The target is a RelE/StbE family addiction module toxin from Lancefieldella rimae, possibly a single domain of the full protein. The site spans a helical face and an adjoining strand, and the binder is a 121-residue nanobody (VHH).

Target sequence: MTYEIRFTKTARRQIHEITFYLKKLGPAAANRFLENLRNQIKLLESGVIDYGKSHIKELAAVDIHSCLAGKYVLLYRVLDGTIVILSVFHGSQDYAKLFRESPCGV

Starting nanobody: EVQLVESGGGLVQPGGSLRLSCAASGRTDSIYRMGWFRQAPGKGRELVASIWTLDDKTYYPDSVEGRFTISRDNAKRMVYLQMNSLRAEDTAVYYCAASNSFSERGAYDYWGQGTQVTVSS

Structure prediction before any mutation:
Amino acid sequence: MTYEIRFTKTARRQIHEITFYLKKLGPAAANRFLENLRNQIKLLESGVIDYGKSHIKELAAVDIHSCLAGKYVLLYRVLDGTIVILSVFHGSQDYAKLFRESPCGV
Amino acid sequence: EVQLVESGGGLVQPGGSLRLSCAASGRTDSIYRMGWFRQAPGKGRELVASIWTLDDKTYYPDSVEGRFTISRDNAKRMVYLQMNSLRAEDTAVYYCAASNSFSERGAYDYWGQGTQVTVSS
Repeated sequence: MTYEIRFTKTARRQIHEITFYLKKLGPAAANRFLENLRNQIKLLESGVIDYGKSHIKELAAVDIHSCLAGKYVLLYRVLDGTIVILSVFHGSQDYAKLFRESPCGV
Repeated sequence: EVQLVESGGGLVQPGGSLRLSCAASGRTDSIYRMGWFRQAPGKGRELVASIWTLDDKTYYPDSVEGRFTISRDNAKRMVYLQMNSLRAEDTAVYYCAASNSFSERGAYDYWGQGTQVTVSS
């Protein structure tokens, strides 16, 4: 089974912001992030790997899934045939709190 | 909306070169991948080059690898296709396309009207 992958406006903005920040450190860091992101999207599309709900209880309680793209966490929801990428955070952030405080992505 | 306009098509001898241009306008800040497709008479459209806009990573099918090169000029909002060592089988209408997806399987949402490339034998 394969999934259609969609991105919220919030997730797209976060990817842009992360890329811009990493380019200031050097193109290698940004390139690594984008490659890790593309590879993880391929895995989610394939449906071969079931990452399950987030290990963080707050997120799991509202059916939010998480997985890693390198040092970054993708927060997503699984719908029938579709995975919606809701947010992208650095793994060191309190992303459960940051996600709770933002509007649900559209 | 994103609008794409191709130019640079024409007639060229086998072994020759041609550079196609694609001007992008509108809301291009959400475009993450651009590509060139071609369609020969009686055939489906096929991808011949793509480029990711955030890191300029490129992909080519075997049929054009080493002969075609995609590139971007972000300041001018231009995408180019340099075609070298052209062959009769490269004759087609060439289309510029853009996608707002980070997925390799994601559809291309915006299309130009195409430019004819003819390689005479």

All structures and binding effects here are predictions from computer-generated interfaces, not measurements. Numbering is sequential along each chain rather than by an antibody scheme.

In the starting complex, the nanobody's CDR2 rests on the helices: Trp52 lies against target Arg38, Leu54 against Thr19 and Leu34, and Asp55 forms a salt bridge with Arg38. In CDR3, Phe102 meets a hydrophobic patch of target Phe7, Ile15 and Leu37. Around it, binder Asn100 contacts target Arg12, Glu104 pairs with target Lys42, and Ser103 and Arg105 meet target Glu45. Each mutant is made from and compared with the reference, meaning the best design so far.

L54Q ranks lower than the starting design. Leu54 in CDR2 sits against target Thr19 and Leu34 and has a backbone hydrogen bond to Lys23, whereas the mutant cannot be placed reliably. Glutamine keeps the same backbone, so the likely cost is a polar amide on a largely nonpolar surface.

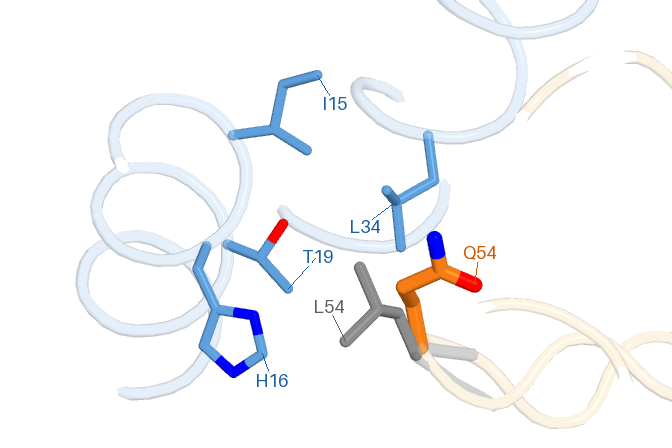
L54Q overlaid on the reference pose, with the old side chain in gray, the new one in orange and target Ile15, His16, Thr19 and Leu34 in blue. Each close-up shows one of several predicted models, with close polar atoms joined by dashes; some don't hold up in repeat predictions, and the text doesn't count them.

D55E+F102K+S103Y is predicted to diminish binding greatly, and gives no dependable complex. It alters the Asp55 salt bridge to target Arg38, the Phe102 packing and the Ser103 hydrogen bond to target Glu45. Lysine in the hydrophobic patch is a plausible cause, although the mutations are not separated.

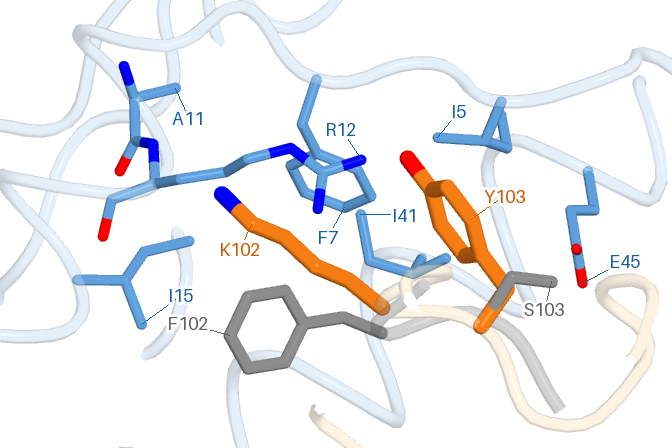
F102K and S103Y on the reference pose, near target Phe7, Ile15, Ile41 and Glu45.

With L54Q+F102I+S103D, predicted binding is sharply reduced and the binding mode is uncertain. L54Q is already unfavorable alone. In addition, isoleucine may cover the patch around target Phe7 less fully than a phenyl ring, and Asp103 would replace a hydrogen bond to target Glu45 with a pairing of like charges.

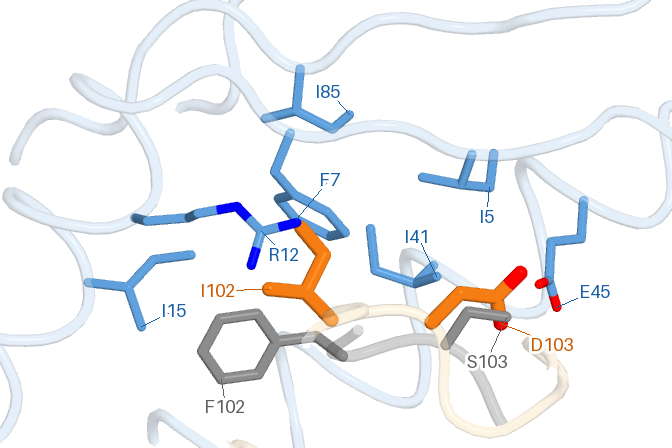
F102I and S103D on the reference pose, with target Phe7, Ile15, Ile41 and Glu45.

The Y32A mutant is less likely to bind, by the model. Tyr32 in CDR1 only grazes target Arg12, yet alanine leaves the nanobody without a well-defined placement. So faint a contact explains little, and the ring may matter by filling space or supporting neighboring loops.

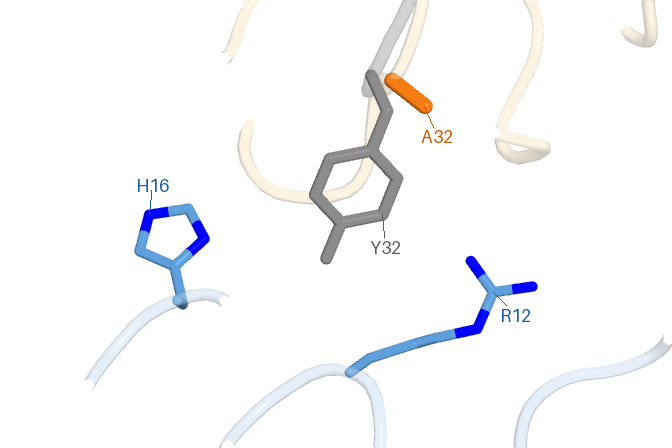
Y32A on the reference pose, beside target Arg12 and His16.

D29Y+L54I+Y59F ranks far lower, with no trustworthy geometry. Neither Asp29 in CDR1 nor Tyr59 in CDR2 contacts the target consistently in the reference. Suspicion therefore falls on binder position 54, where isoleucine would reshape the contact with target Thr19 and Leu34, but indirect effects of the other mutations remain possible.

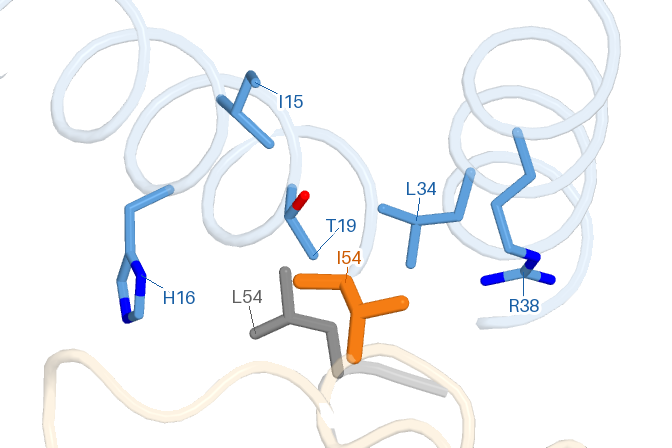
L54I on the reference pose, among target His16, Thr19, Leu34 and Arg38.

Predicted binding is reduced for K57E+Y59L+S103G, whose contacts cannot be assigned. In the reference, binder Lys57 only brushes target Glu35 and Arg38, and Tyr59 has no regular partner. Glycine removes the Ser103 hydroxyl that bonds to target Glu45 and may loosen CDR3, while Glu57 could be repelled by target Glu35.

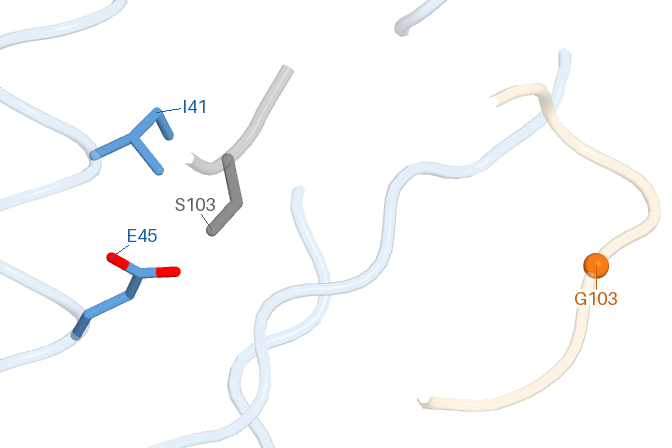
S103G on the reference pose, next to target Ile41 and Glu45.

K57D alone ranks lower. The light contact of this CDR2 lysine with target Glu35 and Arg38 gives way to an unresolved interface. Both mutants with an acid at position 57 lose ground, which suggests that the charge of Glu35 matters more here than that of Arg38.

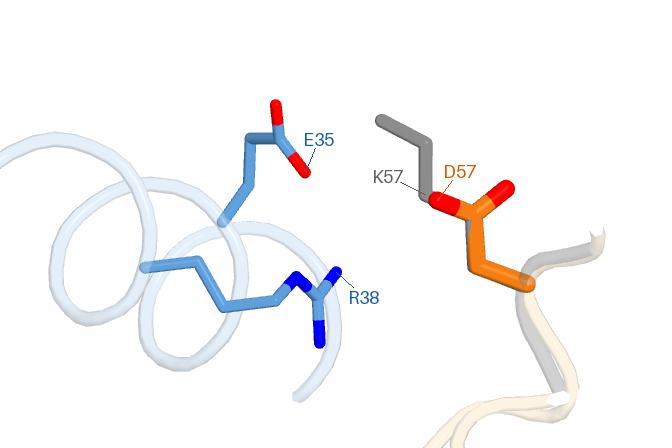
K57D on the reference pose, facing target Glu35 and Arg38.

Y32F is predicted to boost binding and becomes the reference. Where tyrosine scarcely reaches target Arg12, Phe32 packs against both Arg12 and Ile15. Losing the hydroxyl probably lets the ring settle on nonpolar surface while keeping the bulk that alanine lacks. Other contacts shift as well: binder Ser30 now meets Arg12, and Phe102 gains target Leu34 and Arg38 but gives up Ile15. The backbone hydrogen bond from binder Asn100 to Arg12 is lost.

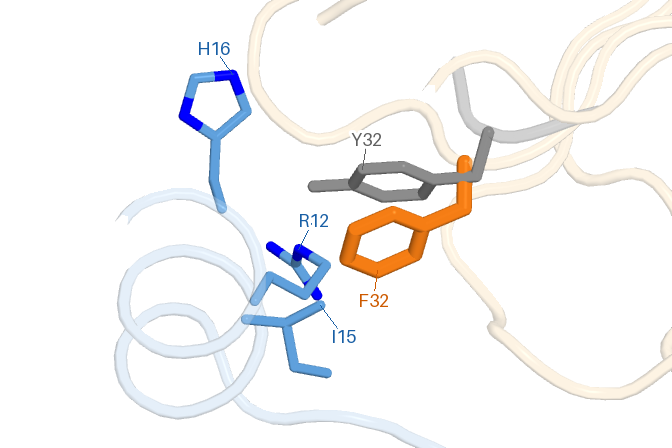
Y32F with target Arg12, Ile15 and His16.

In the Phe32 background, L54Q reduces predicted binding. Leu54 still lies on target Thr19 and Leu34 in the reference, and glutamine again yields no convincing arrangement. The preference for leucine thus survives the change in CDR1.

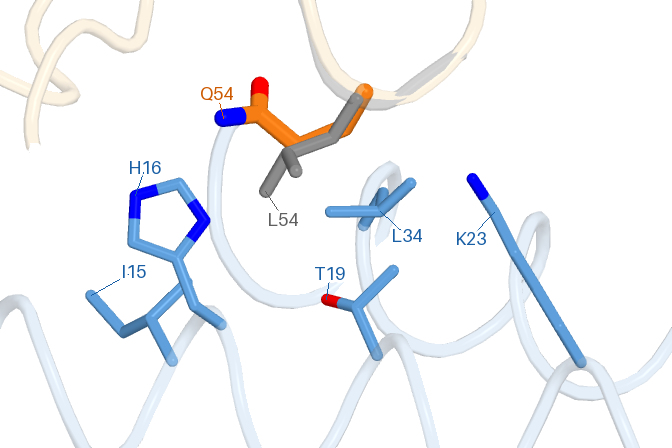
L54Q with target Ile15, His16, Thr19, Lys23 and Leu34.

By the model, F32K+R105N+D109W is much less likely to bind, and its orientation is undetermined. Lys32 would replace the ring on target Arg12 and Ile15 with a positive charge beside the arginine. In CDR3, Arg105 loses the long side chain that lies along target Glu45, while Asp109 has no consistent contact in this reference. Any of these mutations could contribute.

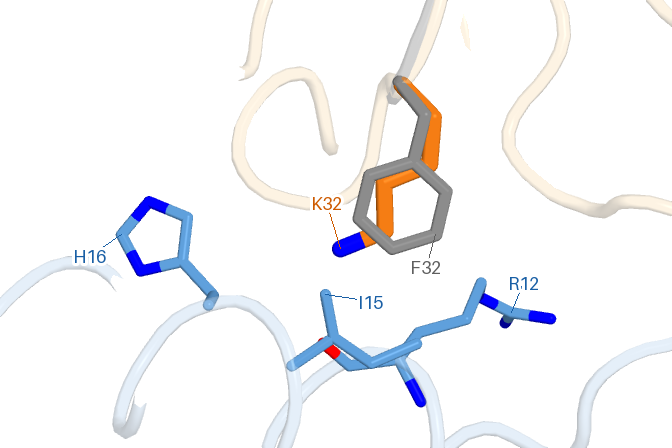
F32K on the reference pose, near target Arg12, Ile15 and His16.

W52N+R105G+A107E ranks far lower and produces no credible complex. It strips away large binder side chains, Trp52 from target Arg38 and Arg105 from target Glu45, and adds an acid where Ala107 makes no lasting contact. Lost packing is a reasonable explanation, as tryptophan offers arginine a broad aromatic face, but no mutation is isolated.

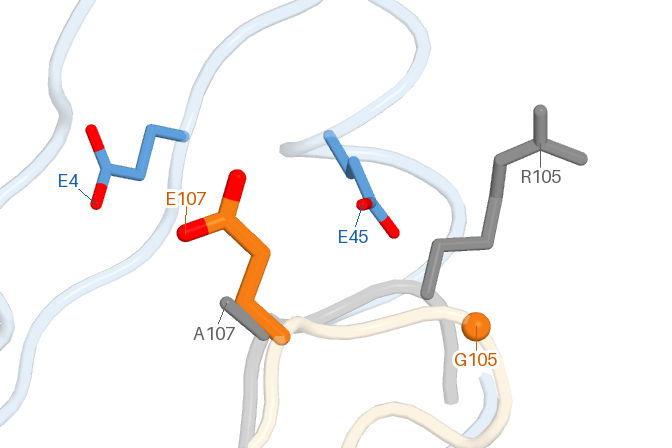
R105G and A107E on the reference pose, with target Glu4 and Glu45.

With S101Q, predicted binding is improved, and the mutation joins Y32F in the reference. Ser101 in CDR3 touches only target Phe7. Gln101 packs along Arg6 and Phe7 and hydrogen bonds to the Phe7 backbone, so its extra length appears to bring an amide within reach of the strand's main chain. Binder Phe102 also regains target Ile15, while Ser30 loses its contact with Arg12.

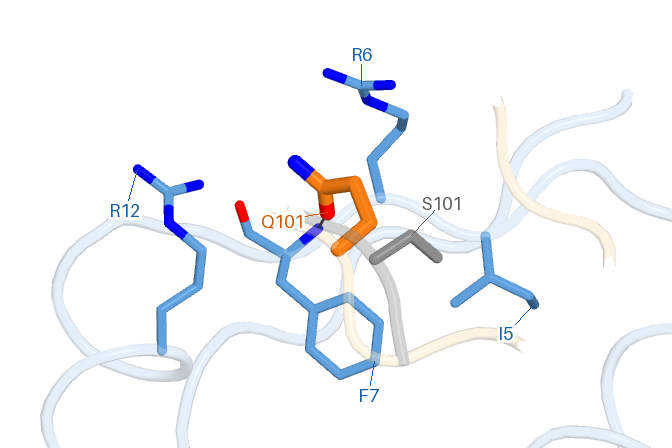
S101Q alongside target Ile5, Arg6, Phe7 and Arg12.

L54I on its own is predicted to diminish binding substantially. Ile54 keeps the contacts with target Thr19 and Leu34 and the backbone hydrogen bond to Lys23, and even adds His16. The contacts do not explain the drop. Branching next to the backbone may suit this CDR2 position poorly, even though the side chain stays hydrophobic.

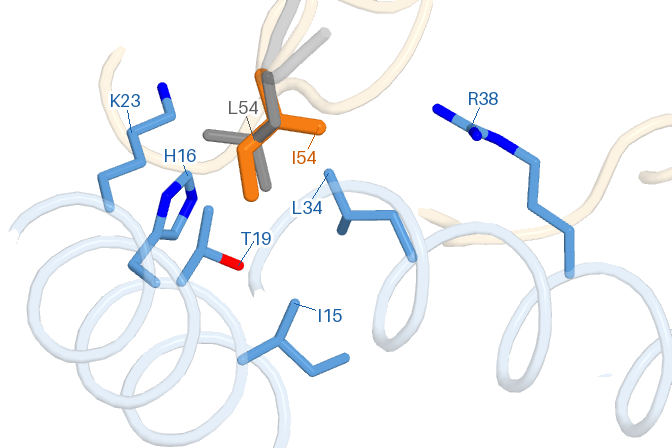
L54I among target His16, Thr19, Lys23 and Leu34.

For L54E+D55W+N100Y, predicted binding is greatly reduced and no clear docking emerges. Glu54 would bring a charge to target Thr19 and Leu34, and Trp55 cannot keep the salt bridge to target Arg38. Tyr100 adds bulk where asparagine rests on target Arg12. The share of each is unknown.

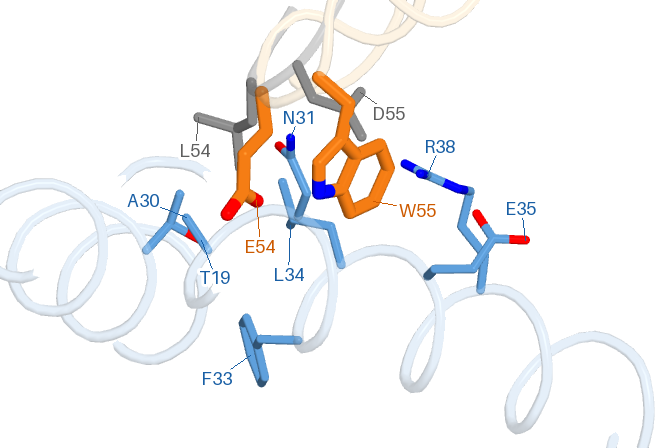
L54E and D55W on the reference pose, near target Thr19, Leu34, Glu35 and Arg38.

The Q101F+S103T+R105F mutant ranks far lower, with an interface too uncertain to describe. Phe101 has no side-chain group to bond with the backbone of target Phe7. Near target Glu45, Thr103 retains a hydroxyl, but Phe105 removes a complementary charge. Together these mutations probably leave CDR3 poorly matched to its polar partners.

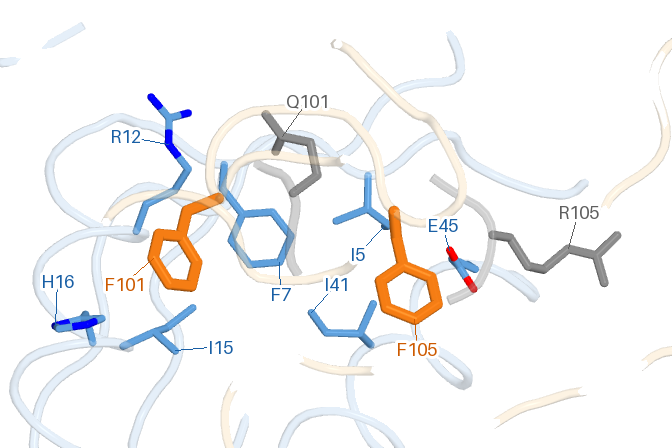
Q101F and R105F on the reference pose, with target Phe7, Arg12, Ile41 and Glu45.

Q101F by itself makes binding much less likely in the model. The contacts of Gln101 with target Arg6 and Phe7 have no reliable counterpart in the mutant. This mutation therefore suffices for a large loss, which suggests that glutamine helps through hydrogen bonding and a slender shape rather than size alone.

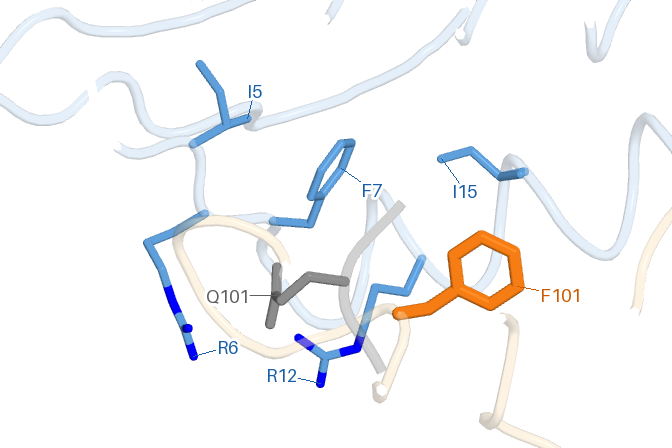
Q101F on the reference pose, beside target Arg6, Phe7, Arg12 and Ile15.

D109A strongly reduces predicted binding. Although Asp109 had no regular partner earlier, it forms a salt bridge with target Arg6 in the current reference, and the alanine mutant finds no settled position. Loss of that charge pair may be responsible, as may a change in the conformation of CDR3.

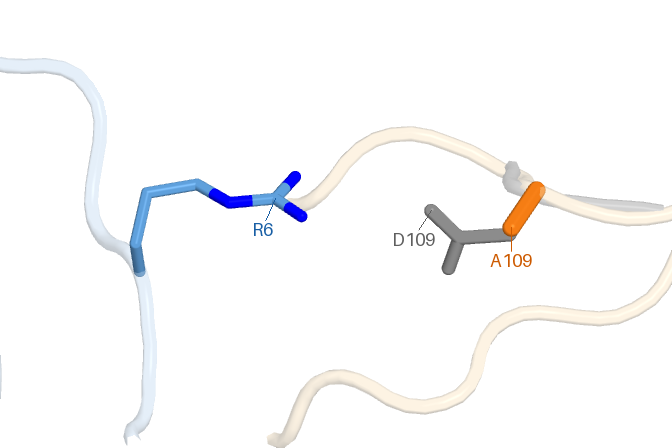
D109A on the reference pose, opposite target Arg6.

L54A+K57R+G106S ranks far lower and cannot be positioned with confidence. Alanine removes most of the side chain that covers target Thr19 and Leu34. Binder Lys57 now forms a salt bridge with target Glu35 while lying against the like-charged Arg38, a setting that may not accommodate a bulkier arginine. Binder Gly106 only skims target Glu45. The loss fits the sensitivity of position 54 but cannot be assigned to it.

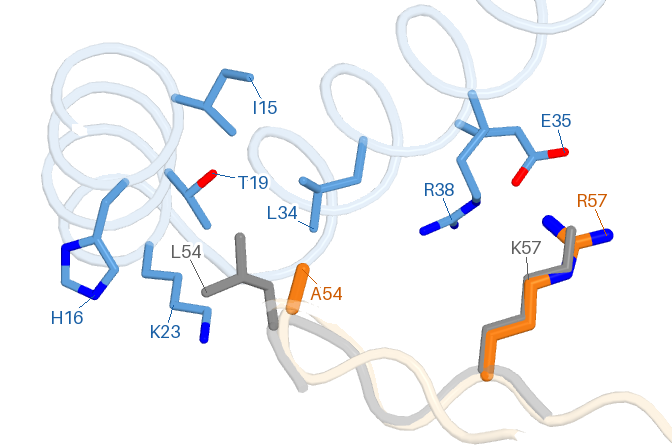
L54A and K57R on the reference pose, among target Thr19, Leu34, Glu35 and Arg38.

S30L+G106D+A107N ranks higher, and all three mutations are carried forward. Ser30 in CDR1 has no persistent contact in the reference, whereas Leu30 lies against target Arg12 and His16, and binder Leu54 also gains His16. In CDR3, the faint touch of Gly106 on target Glu45 disappears, and neither Asp106 nor Asn107 engages the target consistently. Leucine covering the arginine's aliphatic stem and the histidine ring is the most direct interpretation, although the CDR3 mutations could help indirectly.

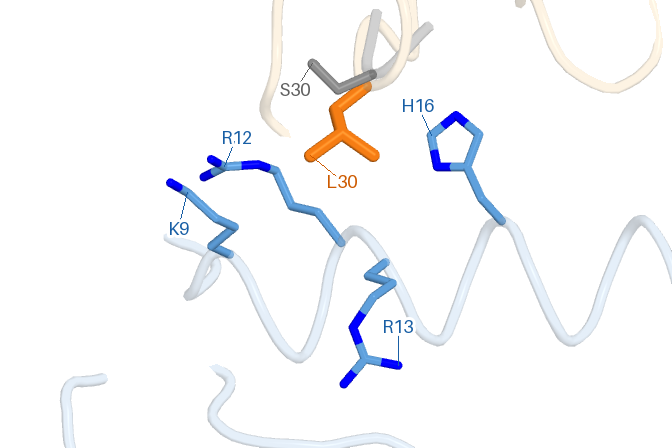
S30L with target Lys9, Arg12, Arg13 and His16.

The best design overall is S30L+Y32F+S101Q+G106D+A107N. It ranks far higher than the starting nanobody, and its interface is predicted with moderate confidence.

Final nanobody: EVQLVESGGGLVQPGGSLRLSCAASGRTDLIFRMGWFRQAPGKGRELVASIWTLDDKTYYPDSVEGRFTISRDNAKRMVYLQMNSLRAEDTAVYYCAASNQFSERDNYDYWGQGTQVTVSS

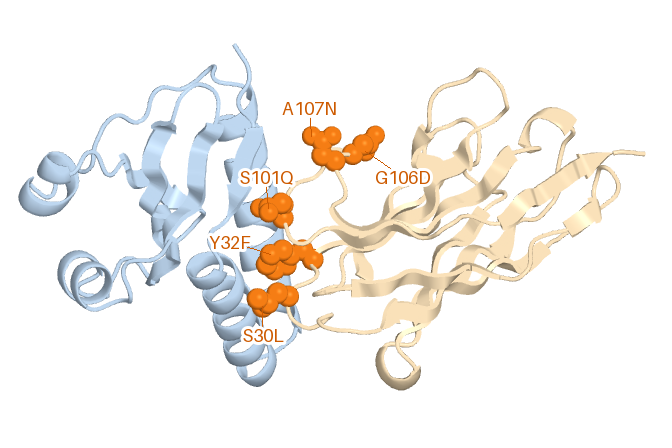
The whole final complex, with the target in pale blue, the binder in pale orange and the side chains that differ from the start as orange spheres.

Against this target, the predictions favor a closely fitted hydrophobic center with polar contacts around it. Binder Phe102 spans target Phe7, Ile15, Leu34, Leu37 and Arg38, and Leu54 covers His16, Thr19 and Leu34. The helical surface at target Arg12, Ile15 and His16 is best served by phenylalanine at binder position 32, with leucine at 30 a probable addition. At the strand, position 101 favors glutamine, which can hydrogen bond to the target backbone.

At the rim, the favored design keeps Trp52 and Asp55 against target Arg38, Lys57 against Glu35, Glu104 against Lys42, and Ser103 and Arg105 against Glu45. It also keeps Asp109, although that residue's salt bridge to target Arg6 is not among the final contacts. Support is less direct for binder positions 30, 52, 55, 102, 103 and 105, which change only in combination, and Glu104 is never varied. The predictions disfavor replacing Leu54, even with isoleucine, as well as removing the ring at 32, placing an acid at 57, putting phenylalanine at 101 and trimming Asp109 to alanine. Combinations that bring charge into the hydrophobic center consistently rank far lower.